Shaping a minibinder against an archaeal transcriptional regulator

The starting design is a 74-residue minibinder that lays two helices across a largely helical site on its target, a transcriptional regulator from Candidatus Bathyarchaeota (possibly one domain of it). Every structure and effect on binding described here comes from computation, not experiment.

Target: MPEEGIILSEHKQRADIIRRLARIEGHVGGVKRMVEGDKDCPAILLQIAAVRAALGKVSQIILEDHIETCVVKAVKEGKEAEAVRELKEAIARFF

Starting design: SMSKEEKESEEERKERKIKEILKLKKILSKLADEALEIEAKPGHEGNPKAMKRIAKLKKMMRDTLLQIIAVLEA

Modelled complex:
Amino acid sequence: MPEEGIILSEHKQRADIIRRLARIEGHVGGVKRMVEGDKDCPAILLQIAAVRAALGKVSQIILEDHIETCVVKAVKEGKEAEAVRELKEAIARFF
Amino acid sequence: SMSKEEKESEEERKERKIKEILKLKKILSKLADEALEIEAKPGHEGNPKAMKRIAKLKKMMRDTLLQIIAVLEA
């Protein structure tokens, strides 16, 4: 289920994250067409670097939104153990 | 200190935790912005100095997240 683990803020960042992912999807499609058209390897690798940077920005937005919205709320509600587990998972996957 | 901790209420403890977490989040954001600026530059992967800096920034981000975890666990 997409709502298990990392919870996105529905009101602040969700629309921006979706827009950014849609743009990345189109960019990846462009890279696929470059491979199909036998574009040279350095040109393809440059585009892949741009895609990875864009995904990195999305990951940063999700993490910062999680910390500000979900972790702060967890402290207020006494659910710190859940927030710790989620942050440890994020560290394991992204760092 | 000893006597200050004995006087803290549960609400003051929660407020202090939140302030510390938000301070650490600002540090994390600054480190992430620096790493992303480097990663956005064409050809950064072929620059050993750029790659070393990204790795150091990512380690500092990981350490900052561990500090947030420590605050949550206190």
């Amino acid at each position: 289920m997409p709502e298990e683990g990392i919870i996105l803020s529905e009101h602040k960042q969700r629309a921006d994250i979706i827009r950014r992912l849609a743009r990345i999807e189109g960019h990846v499609g462009g890279v696929k067409r470059m491979v199909e058209g036998d574009k040279d390897c350095p040109a393809i690798l440059l585009q892949i670097a741009a895609v990875r940077a864009a995904l990195g920005k999305v990951s940063q937005i999700i993490l910062e939104d999680h910390i500000e919205t979900c972790v702060v709320k967890a402290v207020k509600e006494g659910k710190e153990a859940e927030a710790v587990r989620e942050l440890k998972e994020a560290i394991a996957r992204f760092f | 200190s000893m006597s200050k901790e004995e006087k803290e209420s549960e609400e003051e403890r929660k407020e202090r935790k939140i302030k510390e977490i938000l301070k650490l989040k600002k540090i994390l954001s600054k480190l992430a912005d620096e790493a992303l600026e480097i990663e956005a530059k064409p050809g950064h992967e072929g620059n050993p100095k750029a790659m070393k800096r990204i790795a150091k920034l990512k380690k500092m981000m990981r350490d900052t997240l561990l500090q947030i975890i420590a605050v949550l666990e206190a």

The binder's first helix runs from target Val75 to target Gly56, with Lys17 and Lys25 forming salt bridges to target Glu80 and Glu68. Its second helix is more hydrophobic: Met61, Arg62, Leu65 and Leu66 cover target Ile91 and Phe95 between them, while Ile69 and Leu72 sit around target Val84. In the connecting loop, Pro42 touches target Leu46 and Glu45 pairs with target Arg52.

All replacements are in the binder. Each candidate is built on and compared with the reference, the best design so far.

Problem 1. What does Lys14→Trp + Lys17→His + Ala32→Asn do to the starting design?

Solution. Predicted binding is reduced. In the first helix, Trp14 lies against target Ala74, Val75 and Glu80 but gives up lysine's hydrogen bond to the backbone of target Lys76. His17, shorter and mostly uncharged, loses the salt bridge to target Glu80. These losses probably outweigh Asn32's new hydrogen bond to target Gln60.

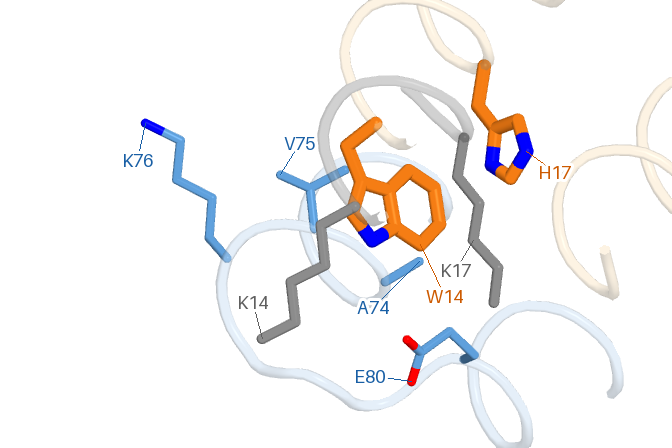
Lys14→Trp + Lys17→His near target Val75, Lys76 and Glu80, with old side chains gray, new ones orange and target residues blue. Only one of the repeated predictions is pictured each time, with dashes for its possible hydrogen bonds; the text follows the consensus of the predictions, so the two can differ.

Problem 2. How does Ile18→Tyr + Leu28→Trp + Glu39→Tyr fare?

Solution. This candidate underperforms in silico. Trp28 extends leucine's contact with target Leu63 to Gln60, Glu64 and Phe94. Tyr18, however, trades target Val72, Val75 and Lys76 for Val71 alone, and nearby Lys14 loses its hydrogen bond. Position 39 remains peripheral. A poorer fit around position 18 may cancel anything the tryptophan adds.

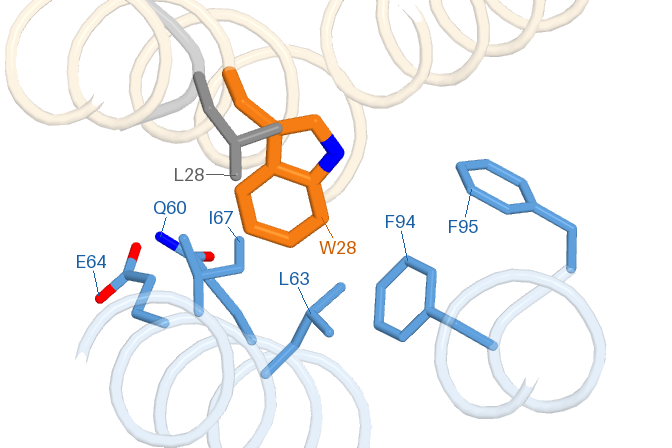
Leu28→Trp beside target Gln60, Leu63, Glu64 and Phe94.

Problem 3. What follows from His44→Tyr + Leu65→Met + Glu73→Val?

Solution. Predicted binding is essentially unchanged, so the reference stays. In the second helix, flexible Met65 keeps target Ile91 and Phe95 while exchanging Leu63 for Ile67. Tyr44, in the loop, only grazes target Arg52. Val73 forfeits the salt bridge to target Lys88, which suggests that this pair matters little.

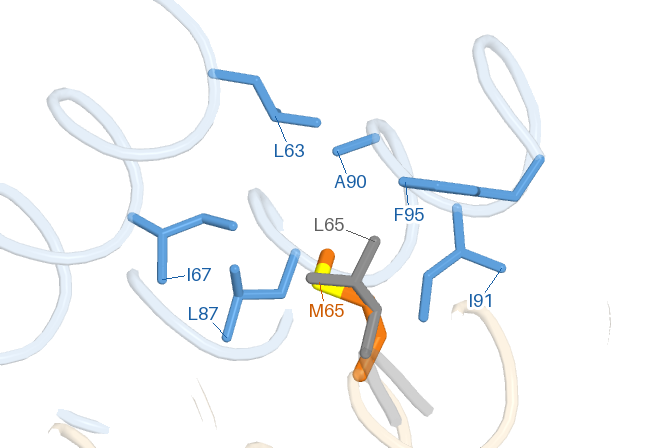
Leu65→Met among target Leu63, Ile67, Ile91 and Phe95.

Problem 4. What is the effect of Met61→Asp + Leu72→Tyr + Glu73→Lys?

Solution. The candidate is far less likely to bind, by the model. No reliable arrangement emerges, so only the old contacts offer clues. Aspartate puts a charge where methionine met target Phe95, tyrosine adds bulk where leucine sat among target Val71, Ala83 and Val84, and lysine may repel target Lys88.

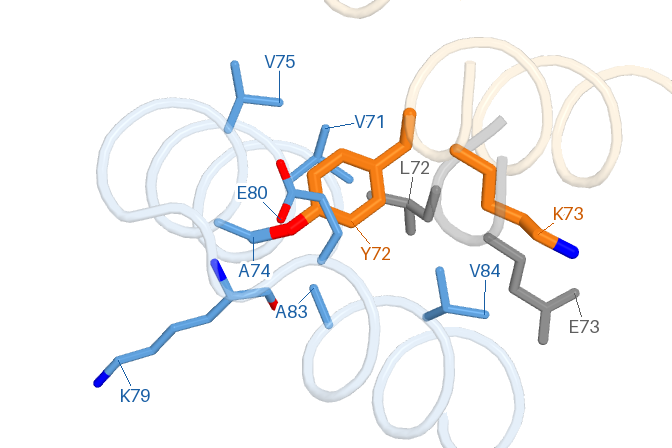
Leu72→Tyr + Glu73→Lys with target Val71, Glu80, Ala83 and Val84.

Problem 5. How does the complex respond to Ser3→Thr + Arg62→Lys + Leu66→Tyr?

Solution. The set is predicted to stabilize the complex and becomes the reference. Lys62 lies against target Ile91 and Phe95 as arginine did, Tyr66 takes over leucine's contact with target Ile91, and Thr3 has no lasting partner. With the same partners throughout, the contacts do not explain the gain.

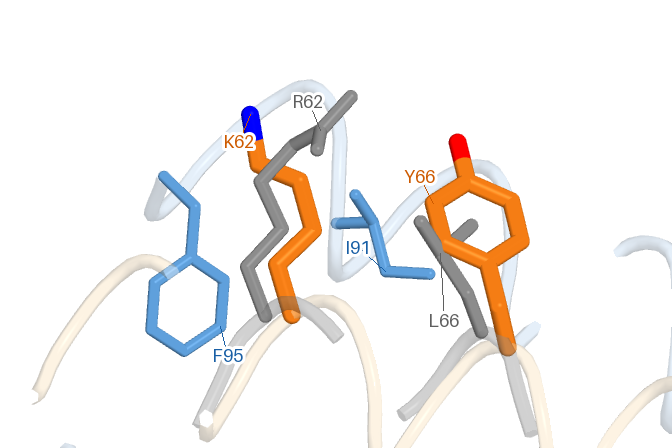
Arg62→Lys + Leu66→Tyr next to target Ile91 and Phe95.

Problem 6. What happens with Met61→Leu + Lys62→Met + Leu72→Trp?

Solution. Predicted binding is sharply reduced. Leu61 and Met62 keep their predecessors' partners, but Trp72 leaves target Glu80 and Ala83 and reaches Cys70 and Leu87. On the adjacent binder helix, Lys14 and Lys17 both lose target Val75. The large ring plausibly pries this end of the interface open.

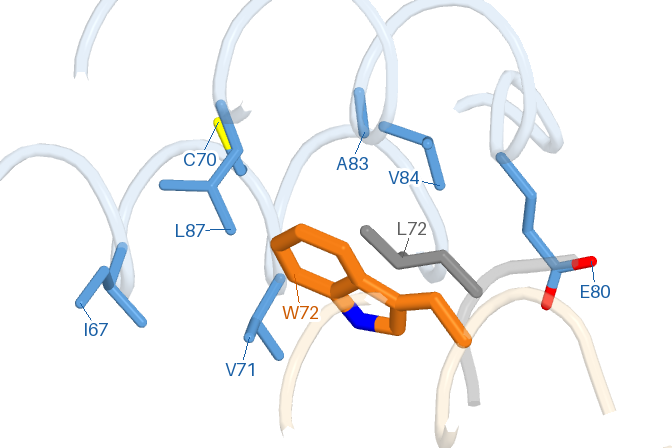
Leu72→Trp among target Cys70, Val71, Val84 and Leu87.

Problem 7. Where does Lys14→Arg + Leu28→Lys + Leu65→Met leave the design?

Solution. It performs about as well as the reference in silico and is not kept. Leu28 only brushed the target, whereas Lys28 forms a hydrogen bond to target Gln60 and a salt bridge to Glu64, and touches Phe95. Arg14 keeps target Val75 but loses Lys76, and Met65 again adds target Ile67. Gains and losses may simply balance.

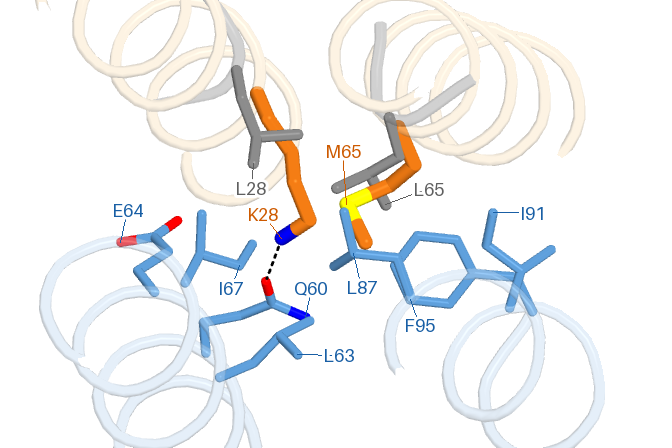
Leu65→Met + Leu28→Lys with target Gln60, Glu64, Ile67 and Phe95.

Problem 8. What does Ser29→Lys + Lys58→Val + Met61→Tyr bring?

Solution. A weaker binder is expected. Lys29 rests on target Glu64 without forming a salt bridge, and a backbone hydrogen bond takes the place of serine's. Val58 settles against target Phe95, and Tyr61 adds target Leu63. The added contacts leave the decline unexplained, though larger side chains at 29 and 61 may fit less comfortably.

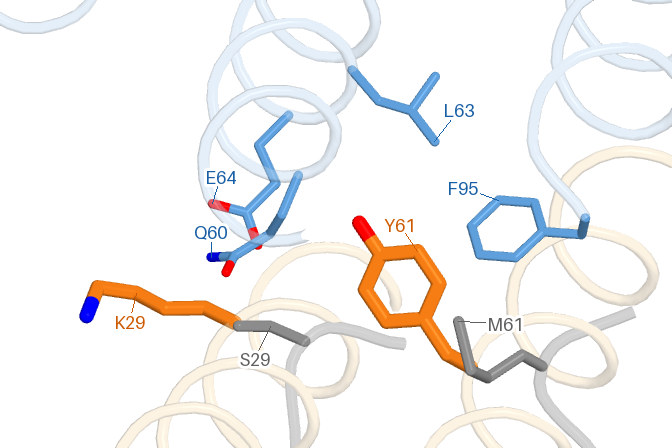
Met61→Tyr + Ser29→Lys near target Leu63, Glu64 and Phe95.

Problem 9. How does Glu39→Asp + Tyr66→His + Glu73→Asp compare with the reference?

Solution. These replacements are predicted to destabilize the complex. His66 and Asp73 only skim target Ile91 and Val84, respectively, which the old side chains contacted firmly. Asp39 comes faintly within reach of target Arg52 and Ala53. Thinner cover over hydrophobic target residues is a reasonable explanation.

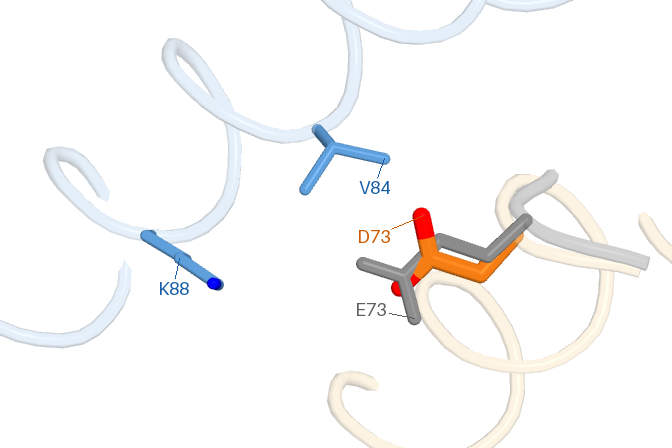
Glu73→Asp beside target Val84 and Lys88.

Problem 10. What results from Leu28→Asp + Ser29→Asp + Glu73→Ile?

Solution. The candidate underperforms badly in silico. Both aspartates land close to the negative charge of target Glu64, and serine's hydrogen bond to it disappears. Ile73 makes only glancing contact with target Val84. Repulsion is the likeliest cause, especially as the similar valine at 73 was tolerated in candidate 3.

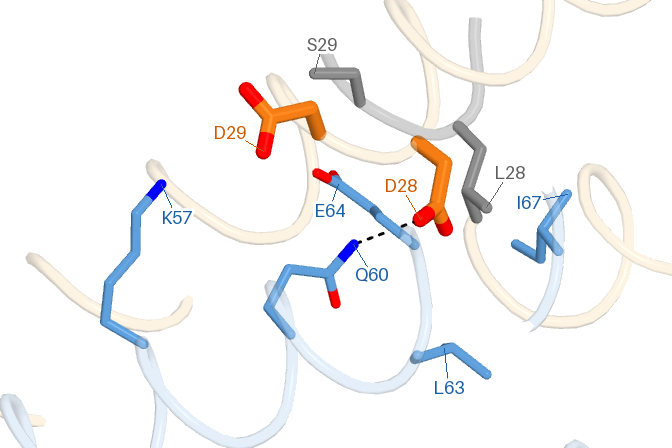
Ser29→Asp + Leu28→Asp around target Gln60, Leu63 and Glu64.

Problem 11. What is predicted for Ser29→Lys + Leu36→Trp + Leu72→Trp?

Solution. It is expected to be a much weaker binder. Lys29 loses the hydrogen bond to target Glu64 and approaches the like-charged target Lys57. Trp36 bonds to the backbone of target Ala53 but abandons Gly56 and Gln60. Trp72 again reaches target Cys70 while binder Lys14 and Lys17 lose contacts, echoing candidate 6 and strengthening the suspicion that this site is too small for it.

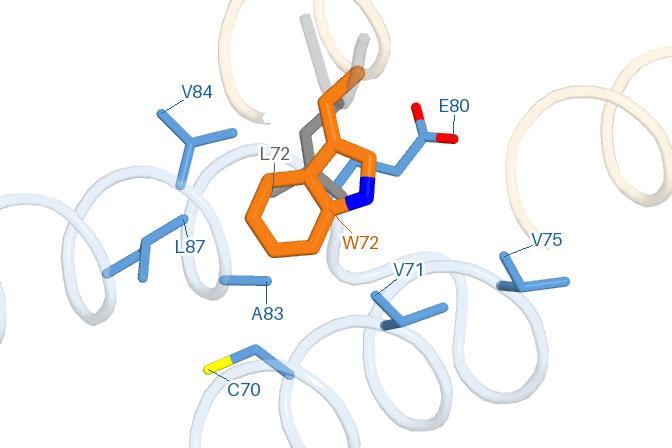
Leu72→Trp with target Cys70, Val71, Ala83, Val84 and Leu87.

Problem 12. What comes of Ala32→Gly + Asp33→Asn + Lys52→Ala?

Solution. Predicted binding is improved, and this becomes the reference. Asn33 exchanges a salt bridge to target Lys57 for hydrogen bonds to both Lys57 and Gln60. Gly32 largely releases target Gln60, which now also bonds to the backbone of binder Ser29. Binder Met61 gains target Phe94, while Ala52 has no stable contact. Glycine may make room for this polar network, though no replacement is tested alone.

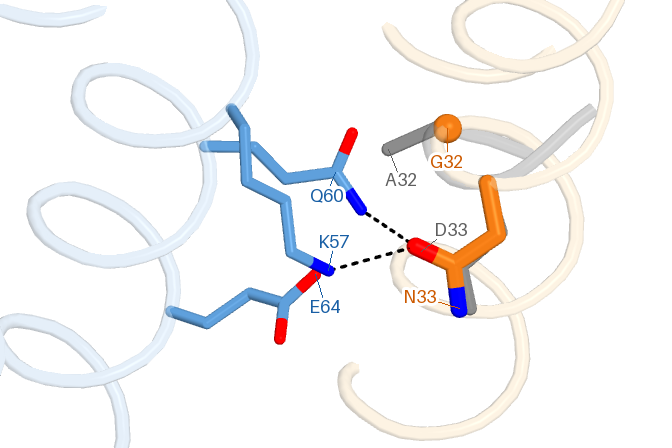
Asp33→Asn + Ala32→Gly facing target Lys57, Gln60 and Glu64.

Problem 13. How does Arg13→Tyr + Leu72→Met + Glu73→Asp perform?

Solution. The candidate is about as likely to bind as the reference, by the model, and is set aside. Met72 retains target Val71, Glu80, Ala83 and Val84, apparently fitting where aromatic rings struggled. Position 13 stays out of the interface. Asp73 again loosens from target Val84, hinting that the decline in candidate 9 owed more to His66 or Asp39.

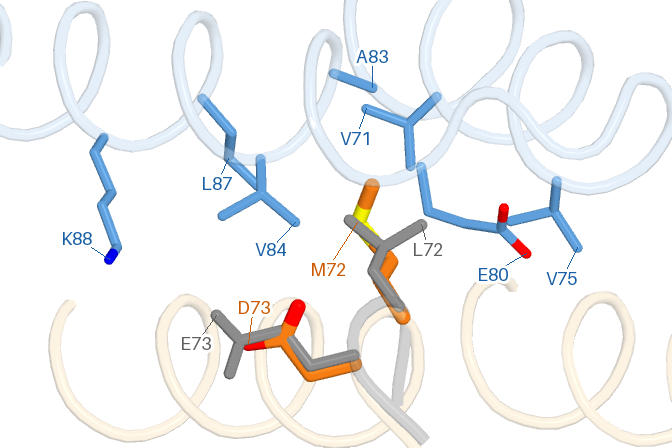
Leu72→Met + Glu73→Asp near target Val71, Glu80, Ala83 and Val84.

Problem 14. What does Lys7→Gly + Leu28→Phe + Glu37→Asp achieve?

Solution. The result is expected to be a stronger binder and takes over as the reference. Where leucine merely brushed target Leu63 and Ile67, Phe28 sits against Leu63, Glu64 and Phe94. Binder Lys25 loses some packing with target Glu68. Neither position 7 nor 37 holds a target contact, so the ring filling a mostly hydrophobic gap is the probable source of the gain.

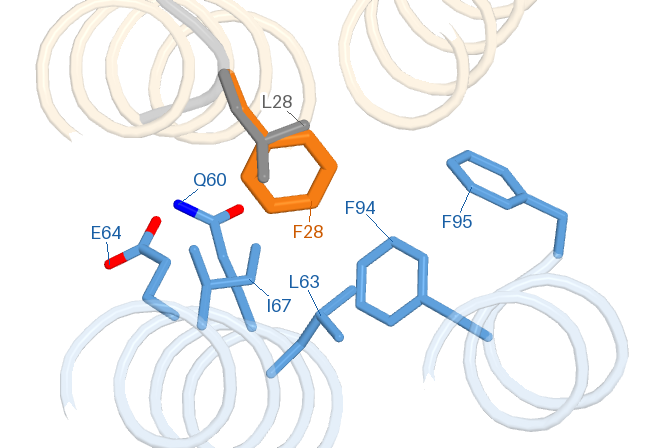
Leu28→Phe among target Leu63, Glu64, Ile67 and Phe94.

Problem 15. What changes with Lys17→Arg + Leu36→Val + Met61→Phe?

Solution. The combination is predicted to destabilize the complex greatly. Arg17 keeps the salt bridge to target Glu80 but loses Val75, and the shorter Val36 no longer reaches target Gly56. Phe61 trades target Phe94 for Leu63, while binder Phe28 slips from both onto target Ile67. The two rings may be competing for one space.

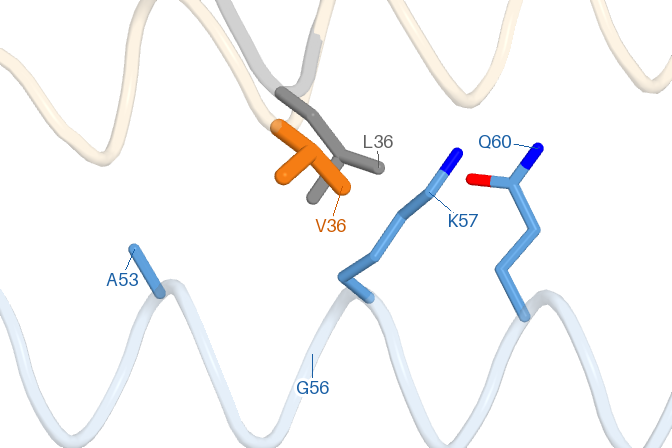
Leu36→Val beside target Gly56, Lys57 and Gln60.

Problem 16. How does Lys25→Pro + Phe28→His + Leu36→Val turn out?

Solution. Predicted binding falls steeply, and the binder shifts on the target. Pro25 loses lysine's salt bridge to target Glu68 and its packing on Glu64 and Ile67, and proline may also distort the helix. His28 bonds to target Gln60 but leaves Leu63 and Phe94. Val36 loses its hold altogether, so three anchors along the first helix weaken at once.

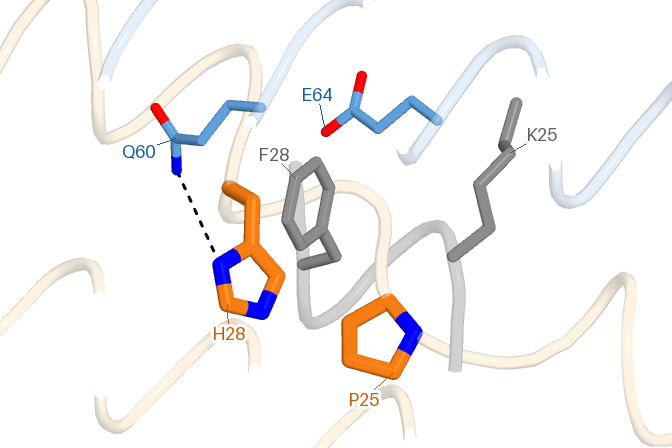
Phe28→His + Lys25→Pro near target Gln60 and Glu64, with the old binder laid onto the new pose.

The best design is candidate 14, which also carries the replacements of candidates 5 and 12. It far outperforms the starting design in silico, and its interface is predicted with confidence.

Final design: SMTKEEGESEEERKERKIKEILKLKKIFSKLGNEALDIEAKPGHEGNPKAMARIAKLKKMMKDTLYQIIAVLEA

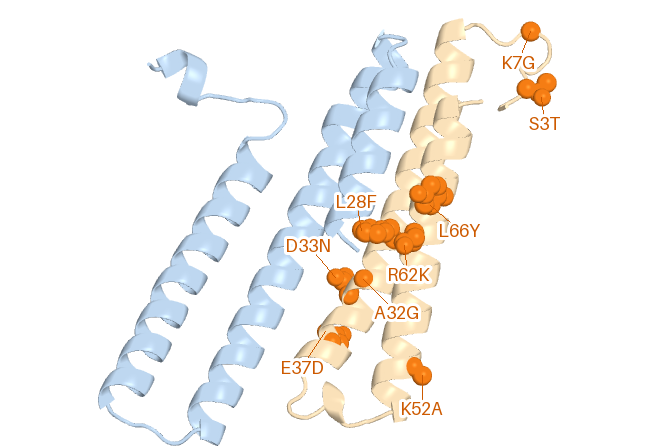
The whole final complex, with the target pale blue, the binder pale orange and side chains that differ from the start as orange spheres.

For this target, the predictions favor closely fitted hydrophobic side chains, although replacements always came in groups and single preferences are inferred. On the binder's second helix, that means methionine at 61, leucine or methionine at 65, and Lys62 with Tyr66 over the patch formed by target Ile91, Phe94 and Phe95. Ile69 and a leucine or methionine at 72 cover the area around target Val84, while position 73 is more forgiving. On the first helix, the model favors Ile18 against target Val72 and Val75, Phe28 against target Leu63 and Phe94, and Leu36 over target Gly56.

The favored polar contacts are Lys14 to the backbone of target Lys76, Lys17 and Lys25 to target Glu80 and Glu68, and small, neutral Ser29 and Asn33, alongside Gly32, facing target Lys57, Gln60 and Glu64. The predictions argue against aromatic rings at binder positions 18, 61 and 72, valine or tryptophan at 36, lysine at 29, proline at 25, and acidic side chains next to target Glu64.